Variants of a minibinder against bacterial S23 ribosomal protein

The target is bacterial S23 ribosomal protein: MVKSHKDLKVWEESMLLVKDVYEMTNSFPPDERFTLGQQMRRSAISIPSNIAEGAGRRGNKEWVRFIYISLGSLSELETQIDIAKMLGFIEENKIIIDRVTFIRIMATKLIASLDNSTT

The starting binder is: QDEELAEAFKRIAERFAEQGLTEEEARQDREFLRENFGIEVPEDGDSPWEAVLEAWDRDPEEMIRQFRRFVEEELVRRRR

Every structure and outcome here is a computer prediction, and nothing has been measured in a lab.

The first variant combines I12L and F32L. Binder Ile12 rests on target Asp98, Thr101 and Phe102, and binder Phe32 on target Ile105, Thr108 and Lys109. It ranks far worse than the start, which remains the working design. The model finds no reliable placement, suggesting that shape matters as well as hydrophobicity in at least one spot.

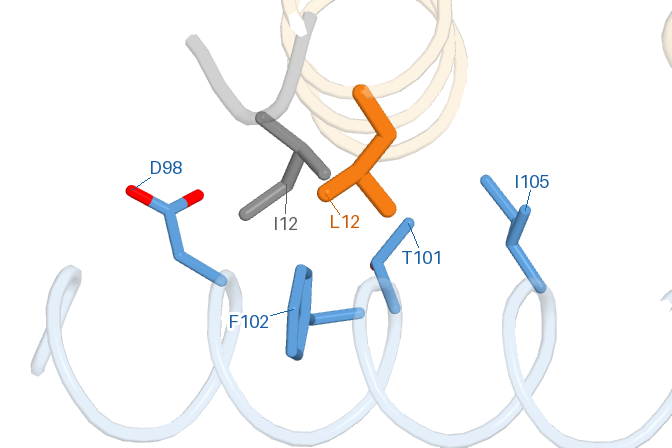
I12L near target Asp98, Thr101, Phe102 and Ile105, with the old side chain gray, the new one orange and target residues blue. Dashes in these pictures mark polar contacts in a single prediction; only those that persist from model to model count as bonds in the text.

Next come L5R and V71R. Binder Leu5 only grazes target Ile97 and Thr101, while Val71 leans on target Arg104. This variant comes out far ahead and becomes the working design. Both arginines form salt bridges with target Glu78, and Arg5 also reaches target Asp82. Pairing with this acidic patch probably outweighs the repulsion between Arg71 and target Arg104, which still touch.

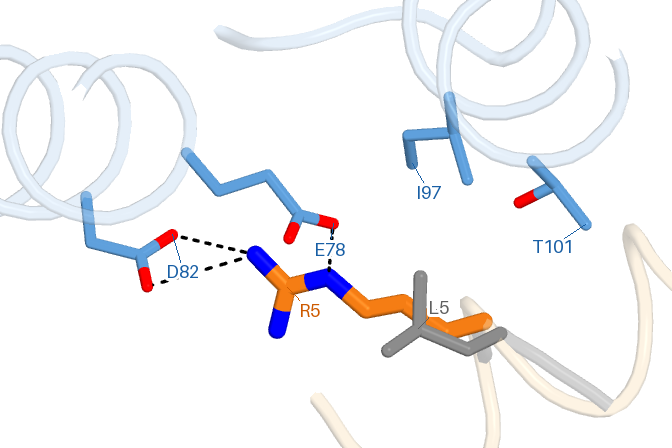
L5R with target Glu78, Asp82, Ile97 and Thr101.

I12K and F32M again replace the binder residues covering the target's surface from Asp98 to Lys109. Binding is much less likely, by the model, and no dependable complex emerges. Burying a charge and giving up a rigid ring could each be costly.

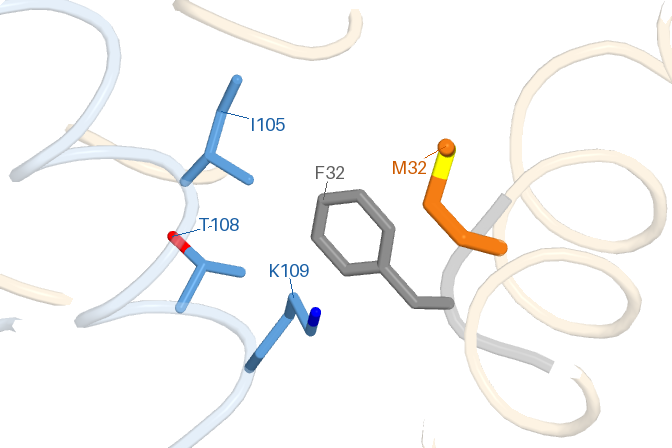
F32M overlaid on the earlier pose, with target Ile105, Thr108 and Lys109.

D29N, F70L and R71V alter three binder contacts: Asp29 pairs with target Lys109, Phe70 lies against target Arg104 and Thr108, and Arg71 bridges to target Glu78. The variant falls far behind and cannot be placed with confidence. Removing the charges behind both salt bridges is a plausible cause, though the lost ring may contribute.

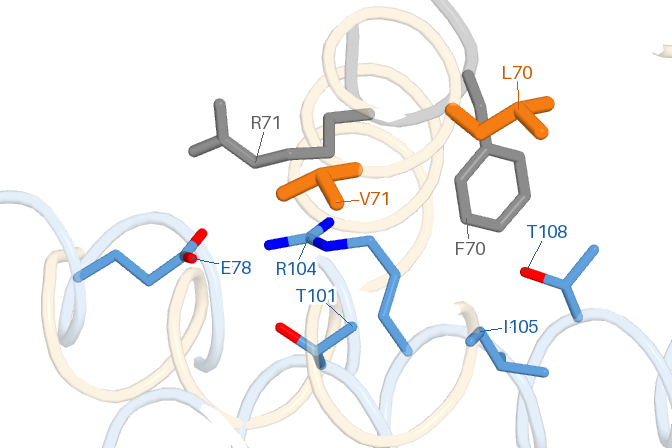
F70L and R71V overlaid on the earlier pose, with target Glu78, Arg104 and Thr108.

A8L and L75F enlarge binder Ala8, which sits against target Ile97, Asp98 and Thr101, and binder Leu75, which touches target Ser75. The result ranks far worse. The binder docks differently, with Leu8 on target Asp98, Arg99 and Phe102, and Phe75 just brushing target Glu92. The original arrangement may lack room for the added bulk.

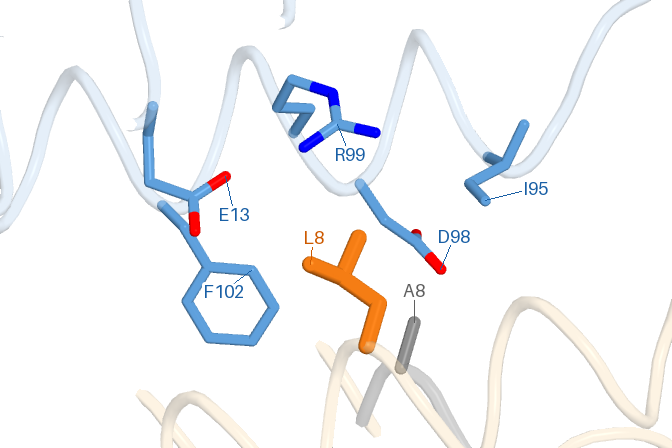
A8L with target Asp98, Arg99 and Phe102, the old binder overlaid on the new pose.

D29E lengthens the binder's partner for target Lys109, and E31I changes a residue with no lasting target contact. The pair comes out far behind. Glu29 keeps the salt bridge and Ile31 stays off the target. Binder Arg71 stops packing against target Arg104, but the contacts do not readily explain so large a drop.

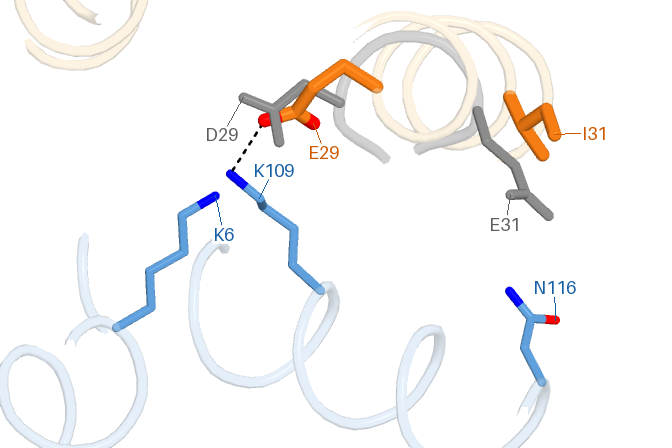
D29E and E31I with target Lys6, Lys109 and Asn116.

F9Q replaces a ring lying on target Ile105, while E74F replaces a glutamate that touches target Leu71 and hydrogen bonds to target Thr108. The model rates binding much less likely and settles on no clear arrangement. Both mutations reverse a side chain's polarity, so either could spoil a contact.

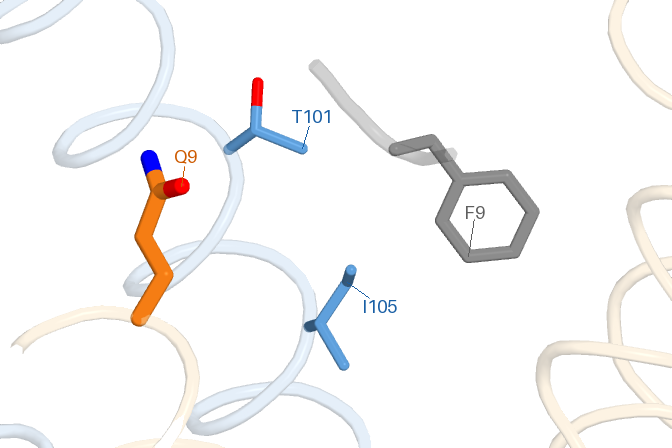
F9Q overlaid on the earlier pose, with target Thr101 and Ile105.

D29F and L75W put aromatics where binder Asp29 pairs with target Lys109 and binder Leu75 meets target Ser75. The variant ranks far worse, with its placement uncertain. Phenylalanine cannot keep the salt bridge, and tryptophan may crowd the binder's loop against the target.

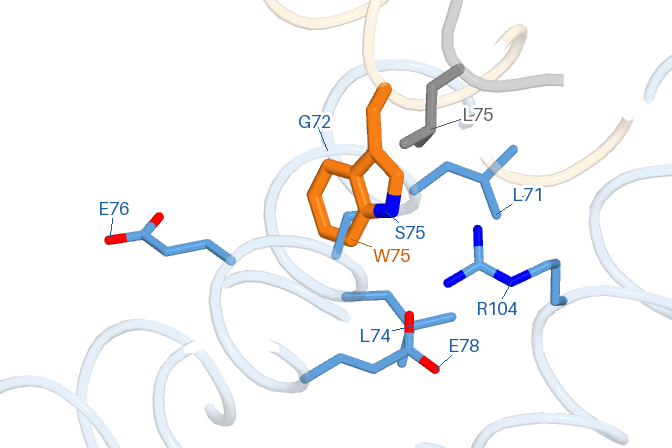
L75W overlaid on the earlier pose, with target Leu71, Ser75 and Glu78.

F32W enlarges the ring on target Ile105, Thr108 and Lys109, and E74S shortens the side chain reaching target Leu71 and Thr108. This pair ranks better and is carried forward. Trp32 keeps the packing and adds a hydrogen bond to target Thr108, while Ser74 hydrogen bonds to target Arg104. Tryptophan probably suits this partly polar patch by offering both a broad ring and a donor, though either mutation could supply the gain.

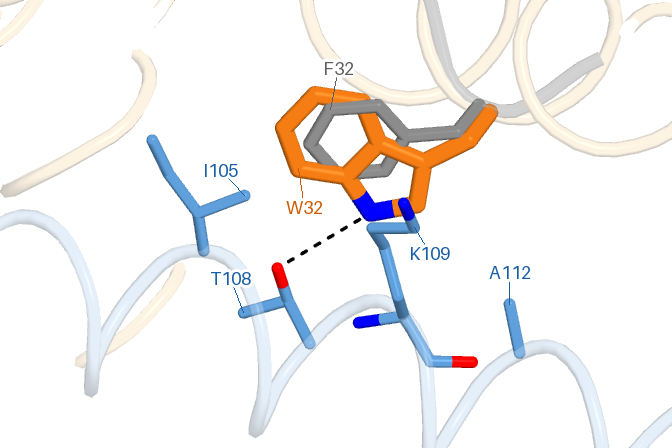
F32W with target Ile105, Thr108, Lys109 and Ala112.

E4N and F16R change the binder's first helix, where Glu4 pairs with target Lys85 near the like-charged target Glu92, and Phe16 lies on target Phe102. The prediction puts the variant far behind, without a trustworthy complex. Losing a salt bridge and putting a charge on an aromatic patch are both possible causes.

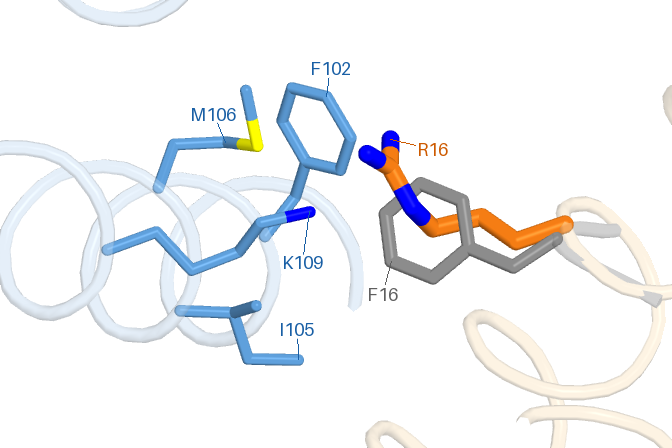
F16R overlaid on the earlier pose, with target Phe102, Ile105 and Met106.

A8H and L75E replace the small side chain facing target Ile97, Asp98 and Thr101 and the leucine on target Ser75. The variant ranks far worse, and its docking is unresolved. Histidine may be too large, and the new glutamate may be repelled by target Glu78.

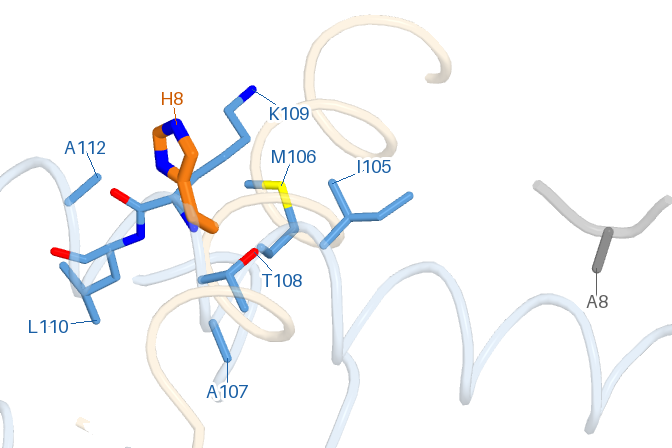
A8H overlaid on the earlier pose, with target Ile105, Thr108 and Lys109.

Q28R changes a binder residue without a steady partner, and W32F takes away the tryptophan hydrogen bonded to target Thr108. By the model, binding becomes much less likely, with no convincing placement. The lost bond may count, but earlier designs docked with Phe32, so the added arginine may share the blame.

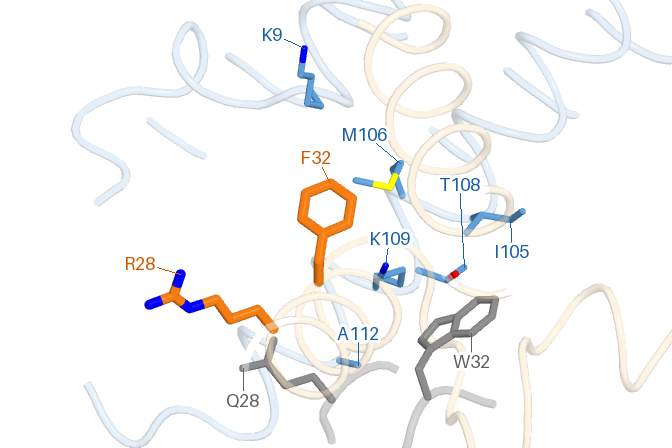
W32F and Q28R overlaid on the earlier pose, with target Ile105, Thr108 and Lys109.

A8Q and W32D act on the alanine beside target Ile97, Asp98 and Thr101 and the tryptophan covering target Ile105, Thr108 and Lys109. They come out far behind, leaving no reliable contacts to read. Aspartate probably cannot replace the ring's packing, even near a lysine, and glutamine may not fit.

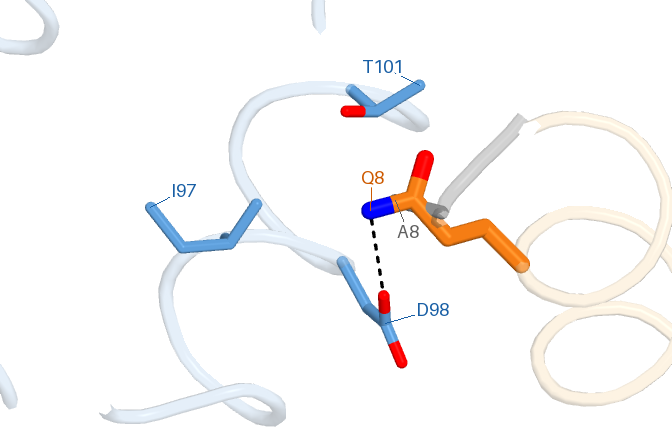
A8Q with target Ile97, Asp98 and Thr101.

A8M and I12Y enlarge that same alanine and binder Ile12, which now touches target Thr101, Phe102 and Ile105. The variant ranks far worse. The binder shifts, putting Met8 on target Asp98 and Arg99 and hydrogen bonding Tyr12 to target Glu13. As with A8L, this face of the helix seems too tightly seated for extra bulk.

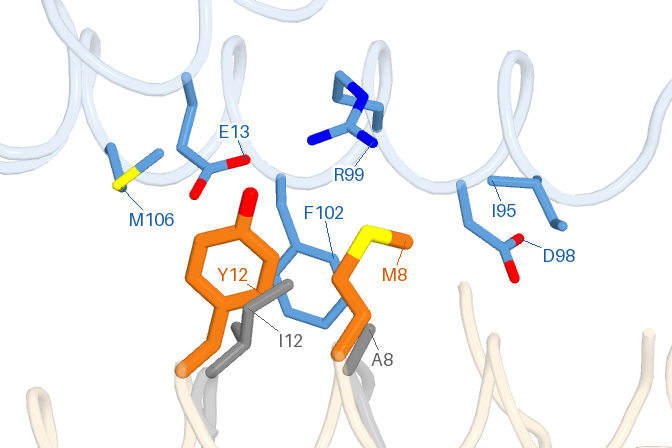
I12Y and A8M with target Glu13, Asp98 and Phe102, the old binder overlaid on the new pose.

A8S, G45L and L75Q arrive together. Binder Ala8 faces target Ile97, Asp98 and Thr101, Gly45 makes no steady contact, and binder Leu75 touches target Ser75. The variant comes out ahead and becomes the working design. Ser8 hydrogen bonds to target Asp98, Thr101 and the Ile97 backbone. Gln75 hydrogen bonds to target Ser75 and rests on target Leu71, while Leu45 stays off the interface. Serine probably adds polar contacts without crowding, although its share of the gain is not isolated.

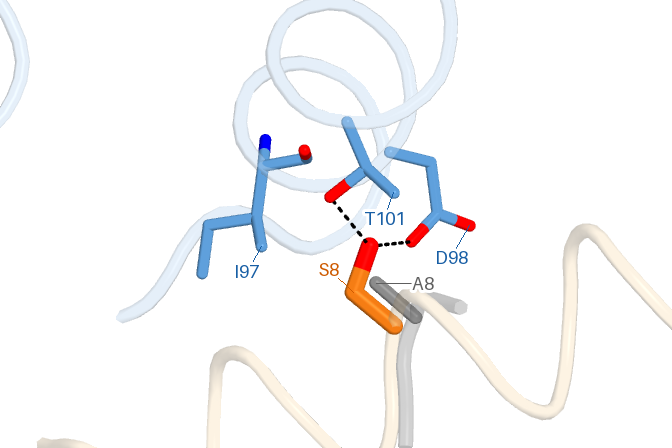
A8S with target Ile97, Asp98 and Thr101.

R11H, S74D and R77D change the binder's salt bridge to target Asp98, hydrogen bond to target Arg104 and packing against target Tyr68, respectively. Predicted binding is much less likely. Asp74 gains a salt bridge to target Arg104, but His11 hardly reaches target Asp98 and Asp77 loses contact. Those losses appear to outweigh the new pairing.

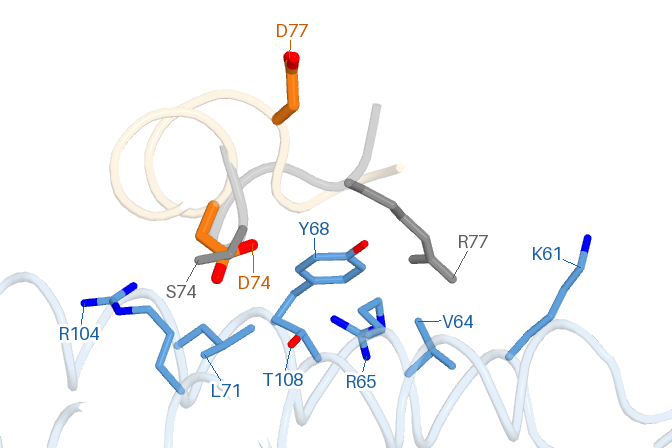
S74D and R77D with target Tyr68, Leu71 and Arg104.

R5I removes the arginine bridging target Glu78 and Asp82, and S74E replaces the serine bonded to target Arg104. This ranks worse. Ile5 only skims target Glu78, and although Glu74 pairs with target Arg104, binder Trp32 loses its hold on target Thr108. The new salt bridge evidently may not repay what is given up.

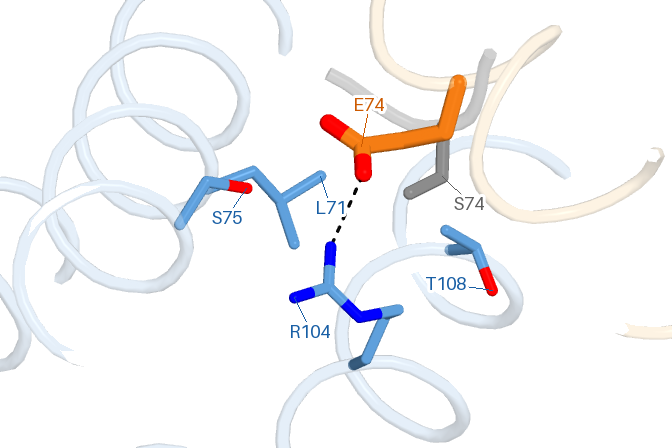
S74E with target Leu71, Ser75, Arg104 and Thr108.

Q1N and R77I alter the binder's ends, where Gln1 touches target Asp82 and Arg77 lies on target Tyr68. The ranking is about the same, so the working design stands. Asn1 loses its contact, while Ile77 still rests on the tyrosine, suggesting that this spot needs packing more than positive charge.

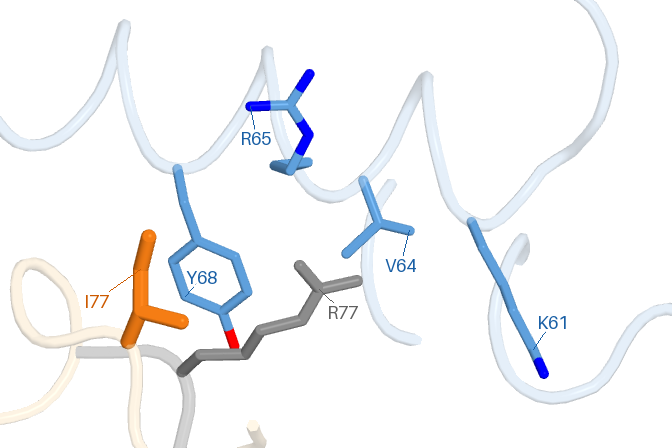
R77I with target Lys61, Val64, Arg65 and Tyr68.

The best design overall carries L5R, A8S, F32W, G45L, V71R, E74S and L75Q. It ranks far better than the start and has a confidently predicted interface.

Its sequence is: QDEERAESFKRIAERFAEQGLTEEEARQDREWLRENFGIEVPEDLDSPWEAVLEAWDRDPEEMIRQFRRFREESQVRRRR

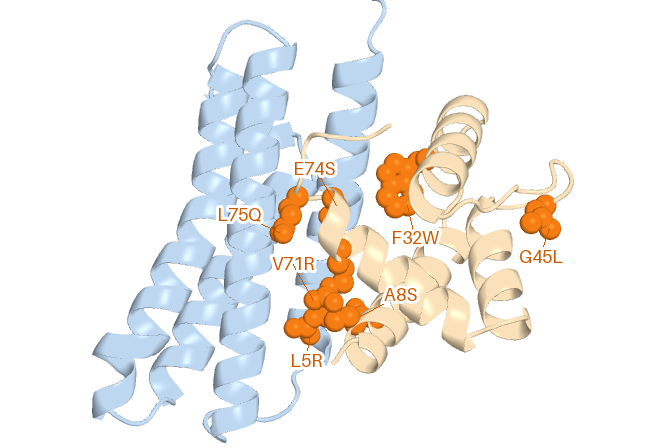
The final complex, with the target pale blue, the binder pale orange and side chains that differ from the start as orange spheres.

The predictions favor a binder that covers target Thr101, Phe102, Ile105 and Thr108 with hydrophobic side chains: isoleucine at binder position 12, phenylalanines at 9, 16, 67 and 70, and tryptophan at 32. Around that core they favor complementary charges, with binder Arg5 and Arg71 at the target's Glu78 and Asp82 patch, Glu4 at target Lys85, Arg11 at target Asp98 and Asp29 at target Lys109. Neutral hydrogen bonding groups complete the binder's interface, with serines at 8 and 74 and glutamine at 75, while position 77 can cover target Tyr68 with arginine or isoleucine.

The predictions disfavor anything bulkier than serine at binder position 8, nonaromatic residues at 32, replacement of Ile12 or Asp29, and giving up established salt bridges for an acid at 74. Every variant changes several residues at once, so each preference for a single position remains an inference.